The target was the regulatory protein RecX: MVTSKPREKCYASAMRMLVRREHSTLELTNKLTAKEFDQDDIDSVISSLIQKNYQSNERFAAEFIQMRFNQGKGPIKISLDLKQRGIDQFDLSEFDFYALAYKIRQQKFGQVVPSDFKEKAKQQRFLQSRGFSFEHISQSFKTA

The starting binder was a nanobody, numbered here sequentially along its chain: EVQLVESGGGLVQAGGSLRLSCVASGITVSSRWLAWYRQPPGNERDWVATIDDEGTFYADSVKGRFTVSRDNAKNTLYLQMNSLEPEDTATYYCWDGAKRIWGQGTLVTVSS

Predicted complex (target, then binder):
């Protein structure tokens, strides 16, 4: 039998990762490479896991977006983070970033809309650093 | 409709054994990616064991003490738990990897 013990160990290692949470193909590849599995075995294992639908970049992206939304991150930051993780296609439309920007501003600075230009600019810069668009930030200063 | 129903939980003394069952309907357990998880009181759900068409896999904390298996005729997944420790106290859940569906859970309490 030529089925190698290294490939079996690589499959087991990937399975232990996937049972804990979703992973992107890039993340799995990087972790298995760091564990020093042979690249041919990594490629074979990843291909098998995709075919079985045990691994899905789509499911990883959905889980990641939900987590970052819950952390108060805006769509620009989320999009950049996903692209860095090898995810080029994803859908943010289910998430209300207008409501999130409003909530995050109130939590950080209070409910009162500032009249002072310097204070408003400070709050805008904070929301921008969280990855919100200009439109989300603008609406966050309006009453419901 | 896919359902997973766990049973077999209860109170057991440390060092004892217990077998959990997960009866499936709406799916066939044969060759399927199925797993056991547990949620200790006040903690997050942790992976325990899994089975698929390539083998069985265990968390380090249960290796050698727990065995996952299936009975295709009864459409049932089992978790045999031996040498139980108080740290094994948790609600145990059956999970289907293909549909990402959870059972309702069964409570295992291990007293010292």

The site was largely helical. Target Y11, A12, M15 and V19 formed a hydrophobic patch beside the loop residue Y54, with the charged R7, R16, E22, K52 and R59 around it. The nanobody met this surface with its CDR loops and with framework residues Y37 and W47. All structures and binding effects described here were computed, and none was measured. Each candidate carried one replacement and was compared with the incumbent, the best design up to that point.

## Candidate 1: W33Y

The replacement W33Y in CDR1 was predicted to be strongly deleterious. The tryptophan had rested against target M15, V19 and Y54, and with tyrosine no reliable binding geometry emerged. The smaller, more polar ring probably covered this hydrophobic surface less well.

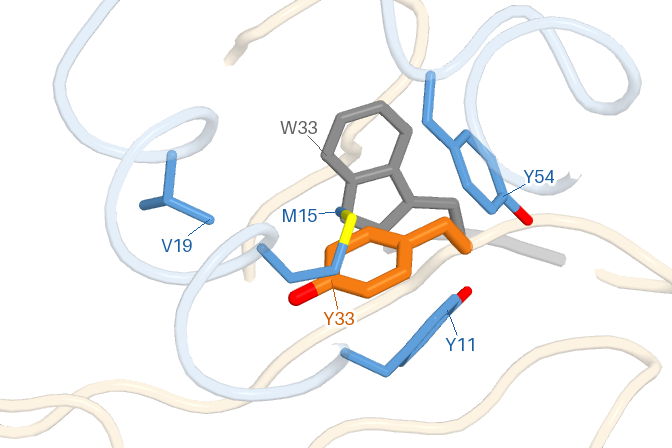
W33Y near target Y11, M15, V19 and Y54, with the old side chain in gray, the new one in orange and target residues in blue. Here and below, any dashes link polar atoms that lie close in one sampled model; the text follows the consensus of the predictions, so the two can differ.

## Candidate 2: R100T

With R100T in CDR3, the modelled interaction got much weaker. The arginine had lain against target E22 and formed a salt bridge with it, despite the nearby positive charge of target R59. The variant could not be placed with confidence, plausibly because threonine is too short and lacks the charge to pair with E22.

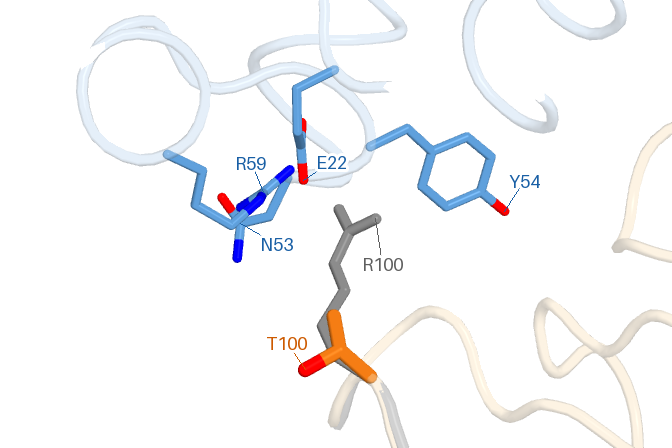
R100T, overlaid on the incumbent's pose, near target E22, N53, Y54 and R59.

## Candidate 3: D53E

D53E in CDR2 was expected to hurt binding badly. The aspartate had made a salt bridge with target K52, whereas the glutamate variant had no dependable pose. Since the charge was preserved, the extra methylene may have put the carboxylate in an unsuitable position.

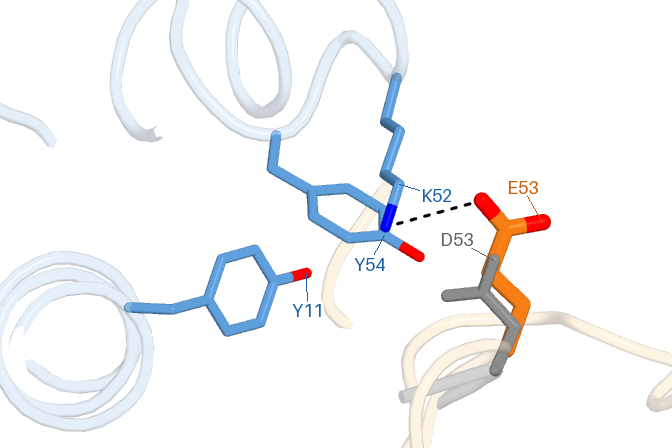
D53E near target Y11, K52 and Y54.

## Candidate 4: R100Y

Predicted binding was greatly reduced by R100Y, and the complex was left uncertain. Tyrosine is large and can donate a hydrogen bond, but it cannot reproduce the arginine's salt bridge to target E22. Bulk alone seemed no substitute for a flexible, positively charged side chain.

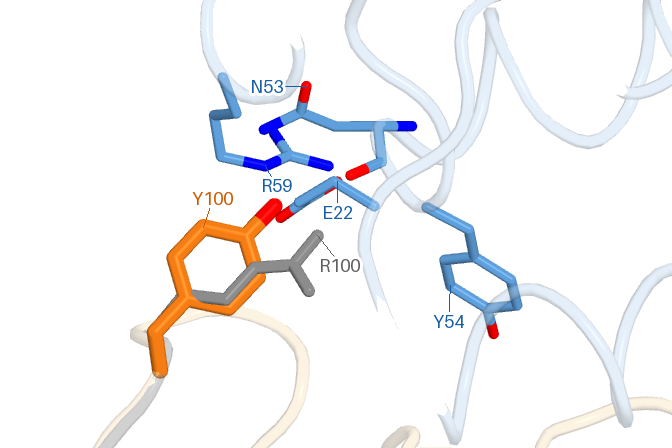
R100Y, superimposed on the incumbent's pose, with target E22, N53, Y54 and R59.

## Candidate 5: E54W

E54W in CDR2 was predicted to be deleterious. The glutamate had formed salt bridges with target R7 and K52 and leaned on target Y11. Tryptophan kept only the Y11 contact, and binder D52 lost its hydrogen bond to target Y54, suggesting that the large ring disturbed its neighbours.

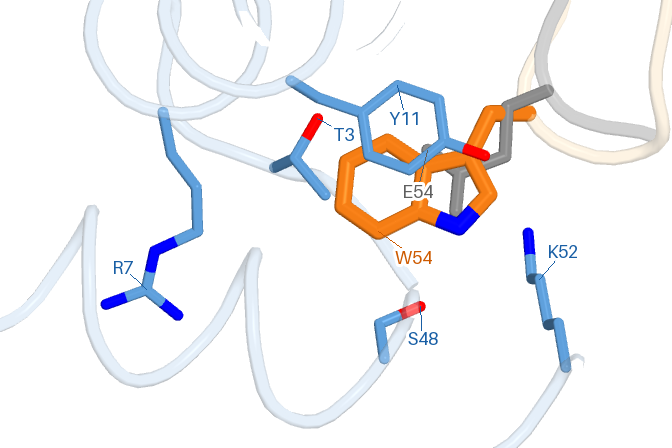
E54W among target T3, R7, Y11, S48 and K52.

## Candidate 6: E54F

The modelled interaction also got weaker with E54F. Phenylalanine could not maintain the salt bridges to target R7 and K52, and no trustworthy pose showed what it did instead. Like tryptophan, it was presumably too bulky and nonpolar for this charged rim of the site.

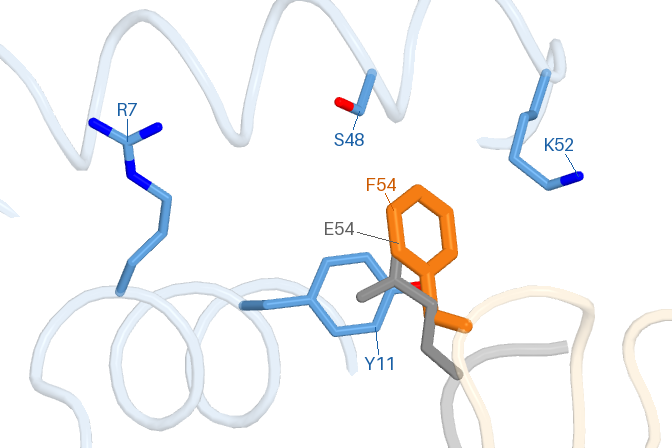
E54F near target R7, Y11, S48 and K52.

## Candidate 7: E54S

E54S was predicted to be beneficial, and this candidate became the incumbent. Serine gave up the glutamate's salt bridges and its contact with target Y11, but hydrogen-bonded to target K52. Around target V19, binder W102 gained a contact, W33 and W47 lost theirs, and Y37 lost its hydrogen bond to the backbone. These exchanges did not readily explain the gain, although a small polar residue may simply have fitted the rim more easily.

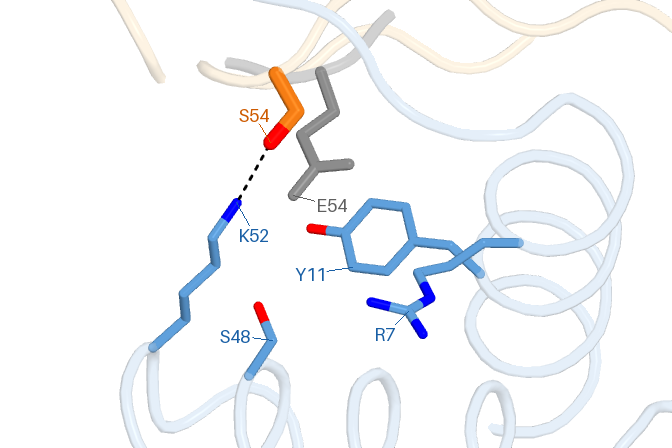
E54S near target R7, Y11, S48 and K52.

## Candidate 8: W33Y

Made on the new incumbent carrying S54, W33Y sharply reduced predicted binding. The tryptophan had still covered target M15 and Y54, and tyrosine again gave no credible pose. The preference for the larger ring apparently did not depend on its contact with target V19.

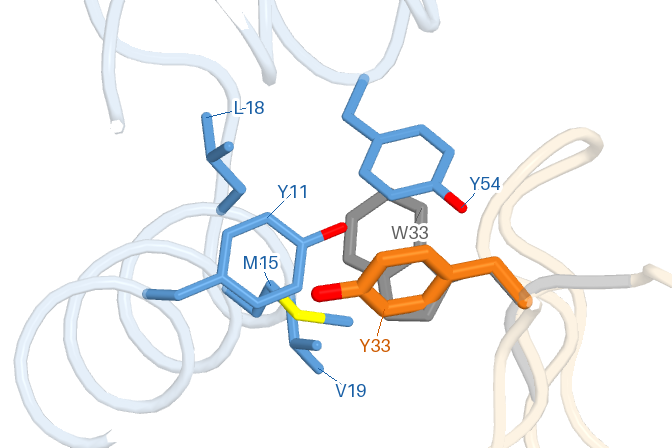
W33Y, overlaid on the incumbent's pose, with target Y11, M15, L18, V19 and Y54.

## Candidate 9: F57H

F57H in CDR2 was expected to hurt considerably. The phenylalanine had sat against target Y11 and A12, while the histidine variant found no well-defined arrangement. Burying a polar imidazole on this nonpolar face probably cost hydration without offering much in return.

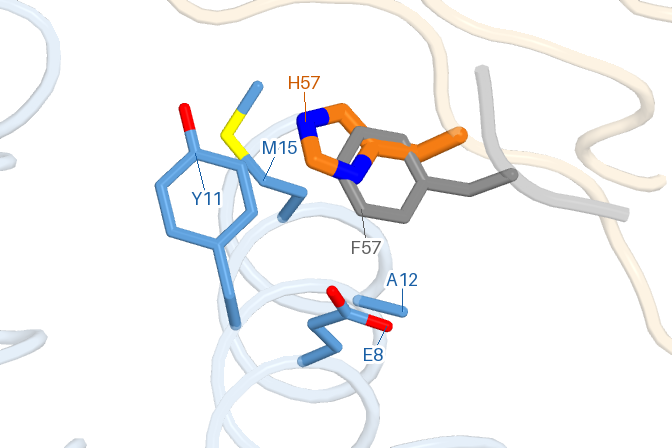
F57H near target E8, Y11, A12 and M15.

## Candidate 10: D53K

The charge reversal D53K made the modelled interaction far weaker. Where aspartate had paired with target K52, lysine would be expected to repel it. This remained an inference, because the variant's placement was unreliable.

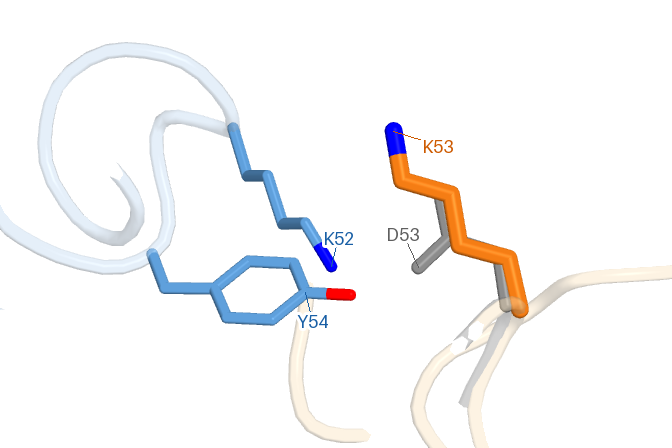
D53K, laid over the incumbent's pose, beside target K52 and Y54.

## Candidate 11: W33M

W33M was predicted to be highly deleterious. The tryptophan's contacts with target M15 and Y54 gave way to an uncertain complex. Methionine is hydrophobic but narrow and flexible, so together with tyrosine it suggested a need for the broad, flat indole.

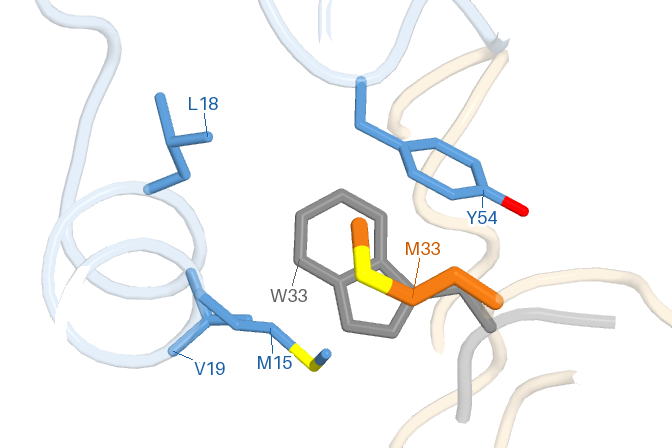
W33M near target M15, L18, V19 and Y54.

## Candidate 12: D52Q

Predicted binding fell steeply with D52Q in CDR2. In the incumbent, the aspartate had hydrogen-bonded to target Y11 and Y54, touched target M15 and Y54, and formed a salt bridge with target K52. Glutamine yielded no convincing pose. Its longer, neutral side chain may have broken this network while supplying nothing to compensate.

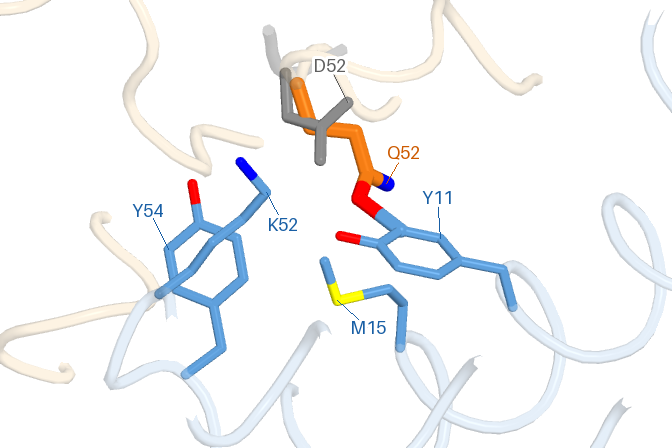
D52Q among target Y11, M15, K52 and Y54.

## Candidate 13: R100Q

R100Q was expected to hurt the interaction severely. In this incumbent the arginine had paired with target E22, lain against target R21 and hydrogen-bonded to the backbone of target L18 and V19. The glutamine variant could not be positioned reliably. As with threonine and tyrosine, a neutral hydrogen-bond donor appeared unable to stand in for the guanidinium group.

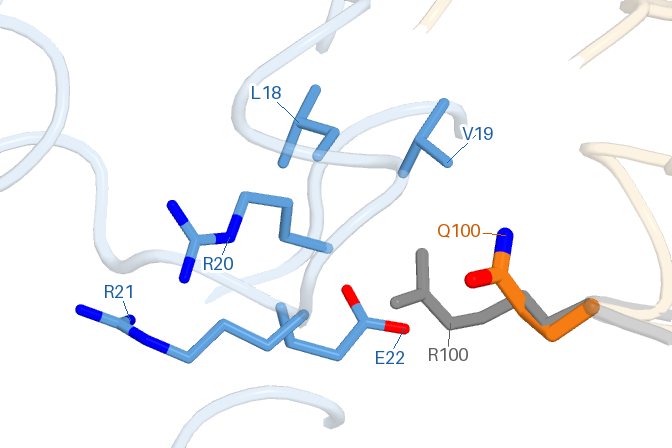
R100Q, superimposed on the incumbent's pose, with target L18, V19, R20, R21 and E22.

## Candidate 14: D53Q

D53Q greatly weakened the modelled interaction. Glutamine lacked the charge for the salt bridge to target K52, and the resulting pose was doubtful. Glutamate, lysine and glutamine are all longer than aspartate, so short reach may have mattered here as well as negative charge.

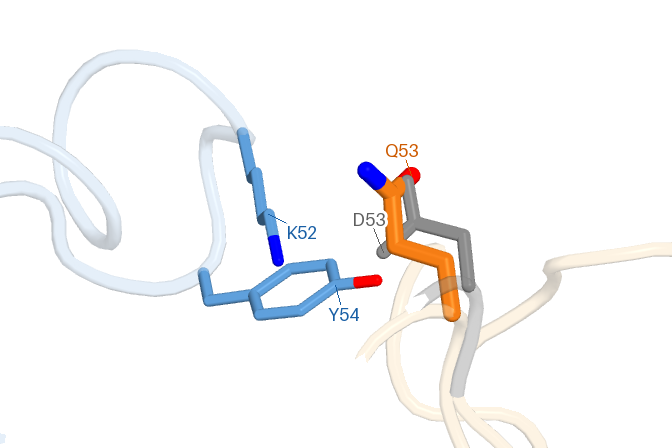
D53Q beside target K52 and Y54.

## Candidate 15: D52F

D52F improved predicted binding, and this candidate, which retained S54, took over as incumbent. The aspartate's hydrogen bonds and salt bridge disappeared, and the phenyl ring settled against target Y11, A12 and M15. The pose shifted as well. Binder W33 and W47 regained target V19, and the W33 backbone hydrogen-bonded to target Y54. Binder Y37 left target V19, W47 left target R16, and S54 lost its hydrogen bond to target K52. Unlike glutamine, phenylalanine seemed to repay the lost polar network by burying hydrophobic surface, perhaps helped by the new seating.

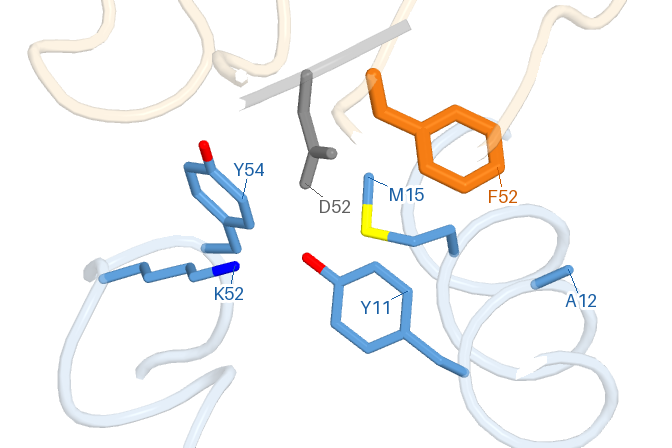
D52F among target Y11, A12, M15, K52 and Y54.

## Candidate 16: F52W

F52W was predicted to be deleterious, and the incumbent kept its phenylalanine. Tryptophan touched the same target residues, Y11, A12 and M15, so the contacts did not account for the difference. The larger ring may have fitted the space less well.

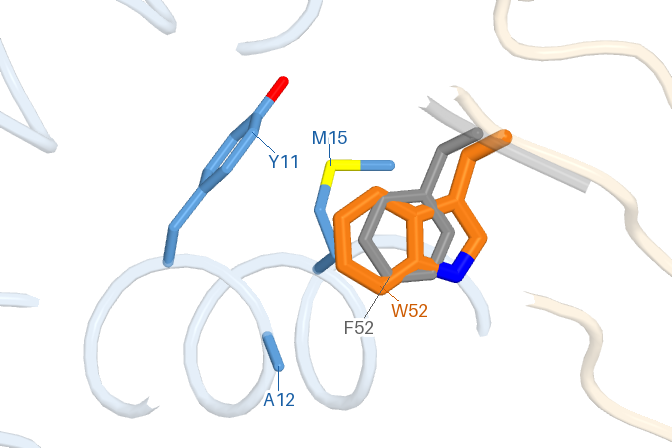
F52W against target Y11, A12 and M15.

## The final design and the target's preferences

The best design overall was candidate 15, carrying E54S and D52F: EVQLVESGGGLVQAGGSLRLSCVASGITVSSRWLAWYRQPPGNERDWVATIFDSGTFYADSVKGRFTVSRDNAKNTLYLQMNSLEPEDTATYYCWDGAKRIWGQGTLVTVSS

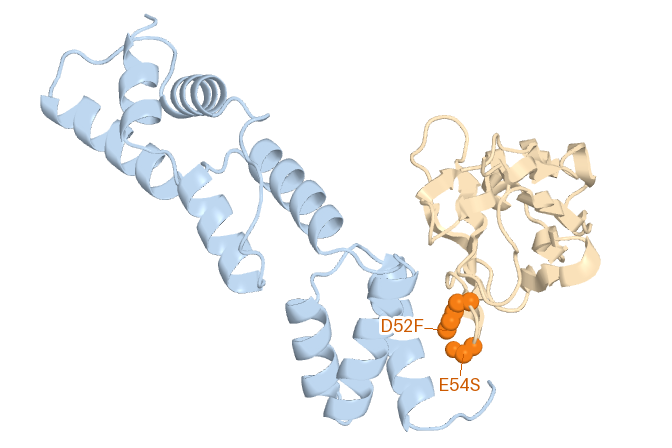
The whole final complex, with the target in pale blue, the binder in pale orange and the side chains changed from the start as orange spheres.

Its predicted binding was far better than that of the starting nanobody, although the modelled interface was only moderately certain.

The predictions favored an aromatic core over the target's hydrophobic patch. Binder W33 covered target M15, L18, V19 and Y54, F52 covered target Y11, A12 and M15, and F57 now lay against target M15 and R16. Binder W47 and T50 met target V19, while A98 touched target Y54 and hydrogen-bonded through its backbone to target N53, though these binder positions were never varied. Ring choice was specific: tryptophan was preferred to tyrosine or methionine at binder position 33, phenylalanine to histidine at 57, and phenylalanine to aspartate, glutamine or tryptophan at 52.

Around that core, the predictions favored a short acid at binder position 53, pairing with target K52 and hydrogen-bonding to target Y11, and an arginine at 100, pairing with target E22 despite the proximity of target R59. Binder position 54 did best with a small polar serine, even at the cost of salt bridges. The changes to avoid, according to the predictions, were bulky aromatics at 54, longer side chains at 53, neutral ones at 100, and smaller or more polar substitutes for the core rings.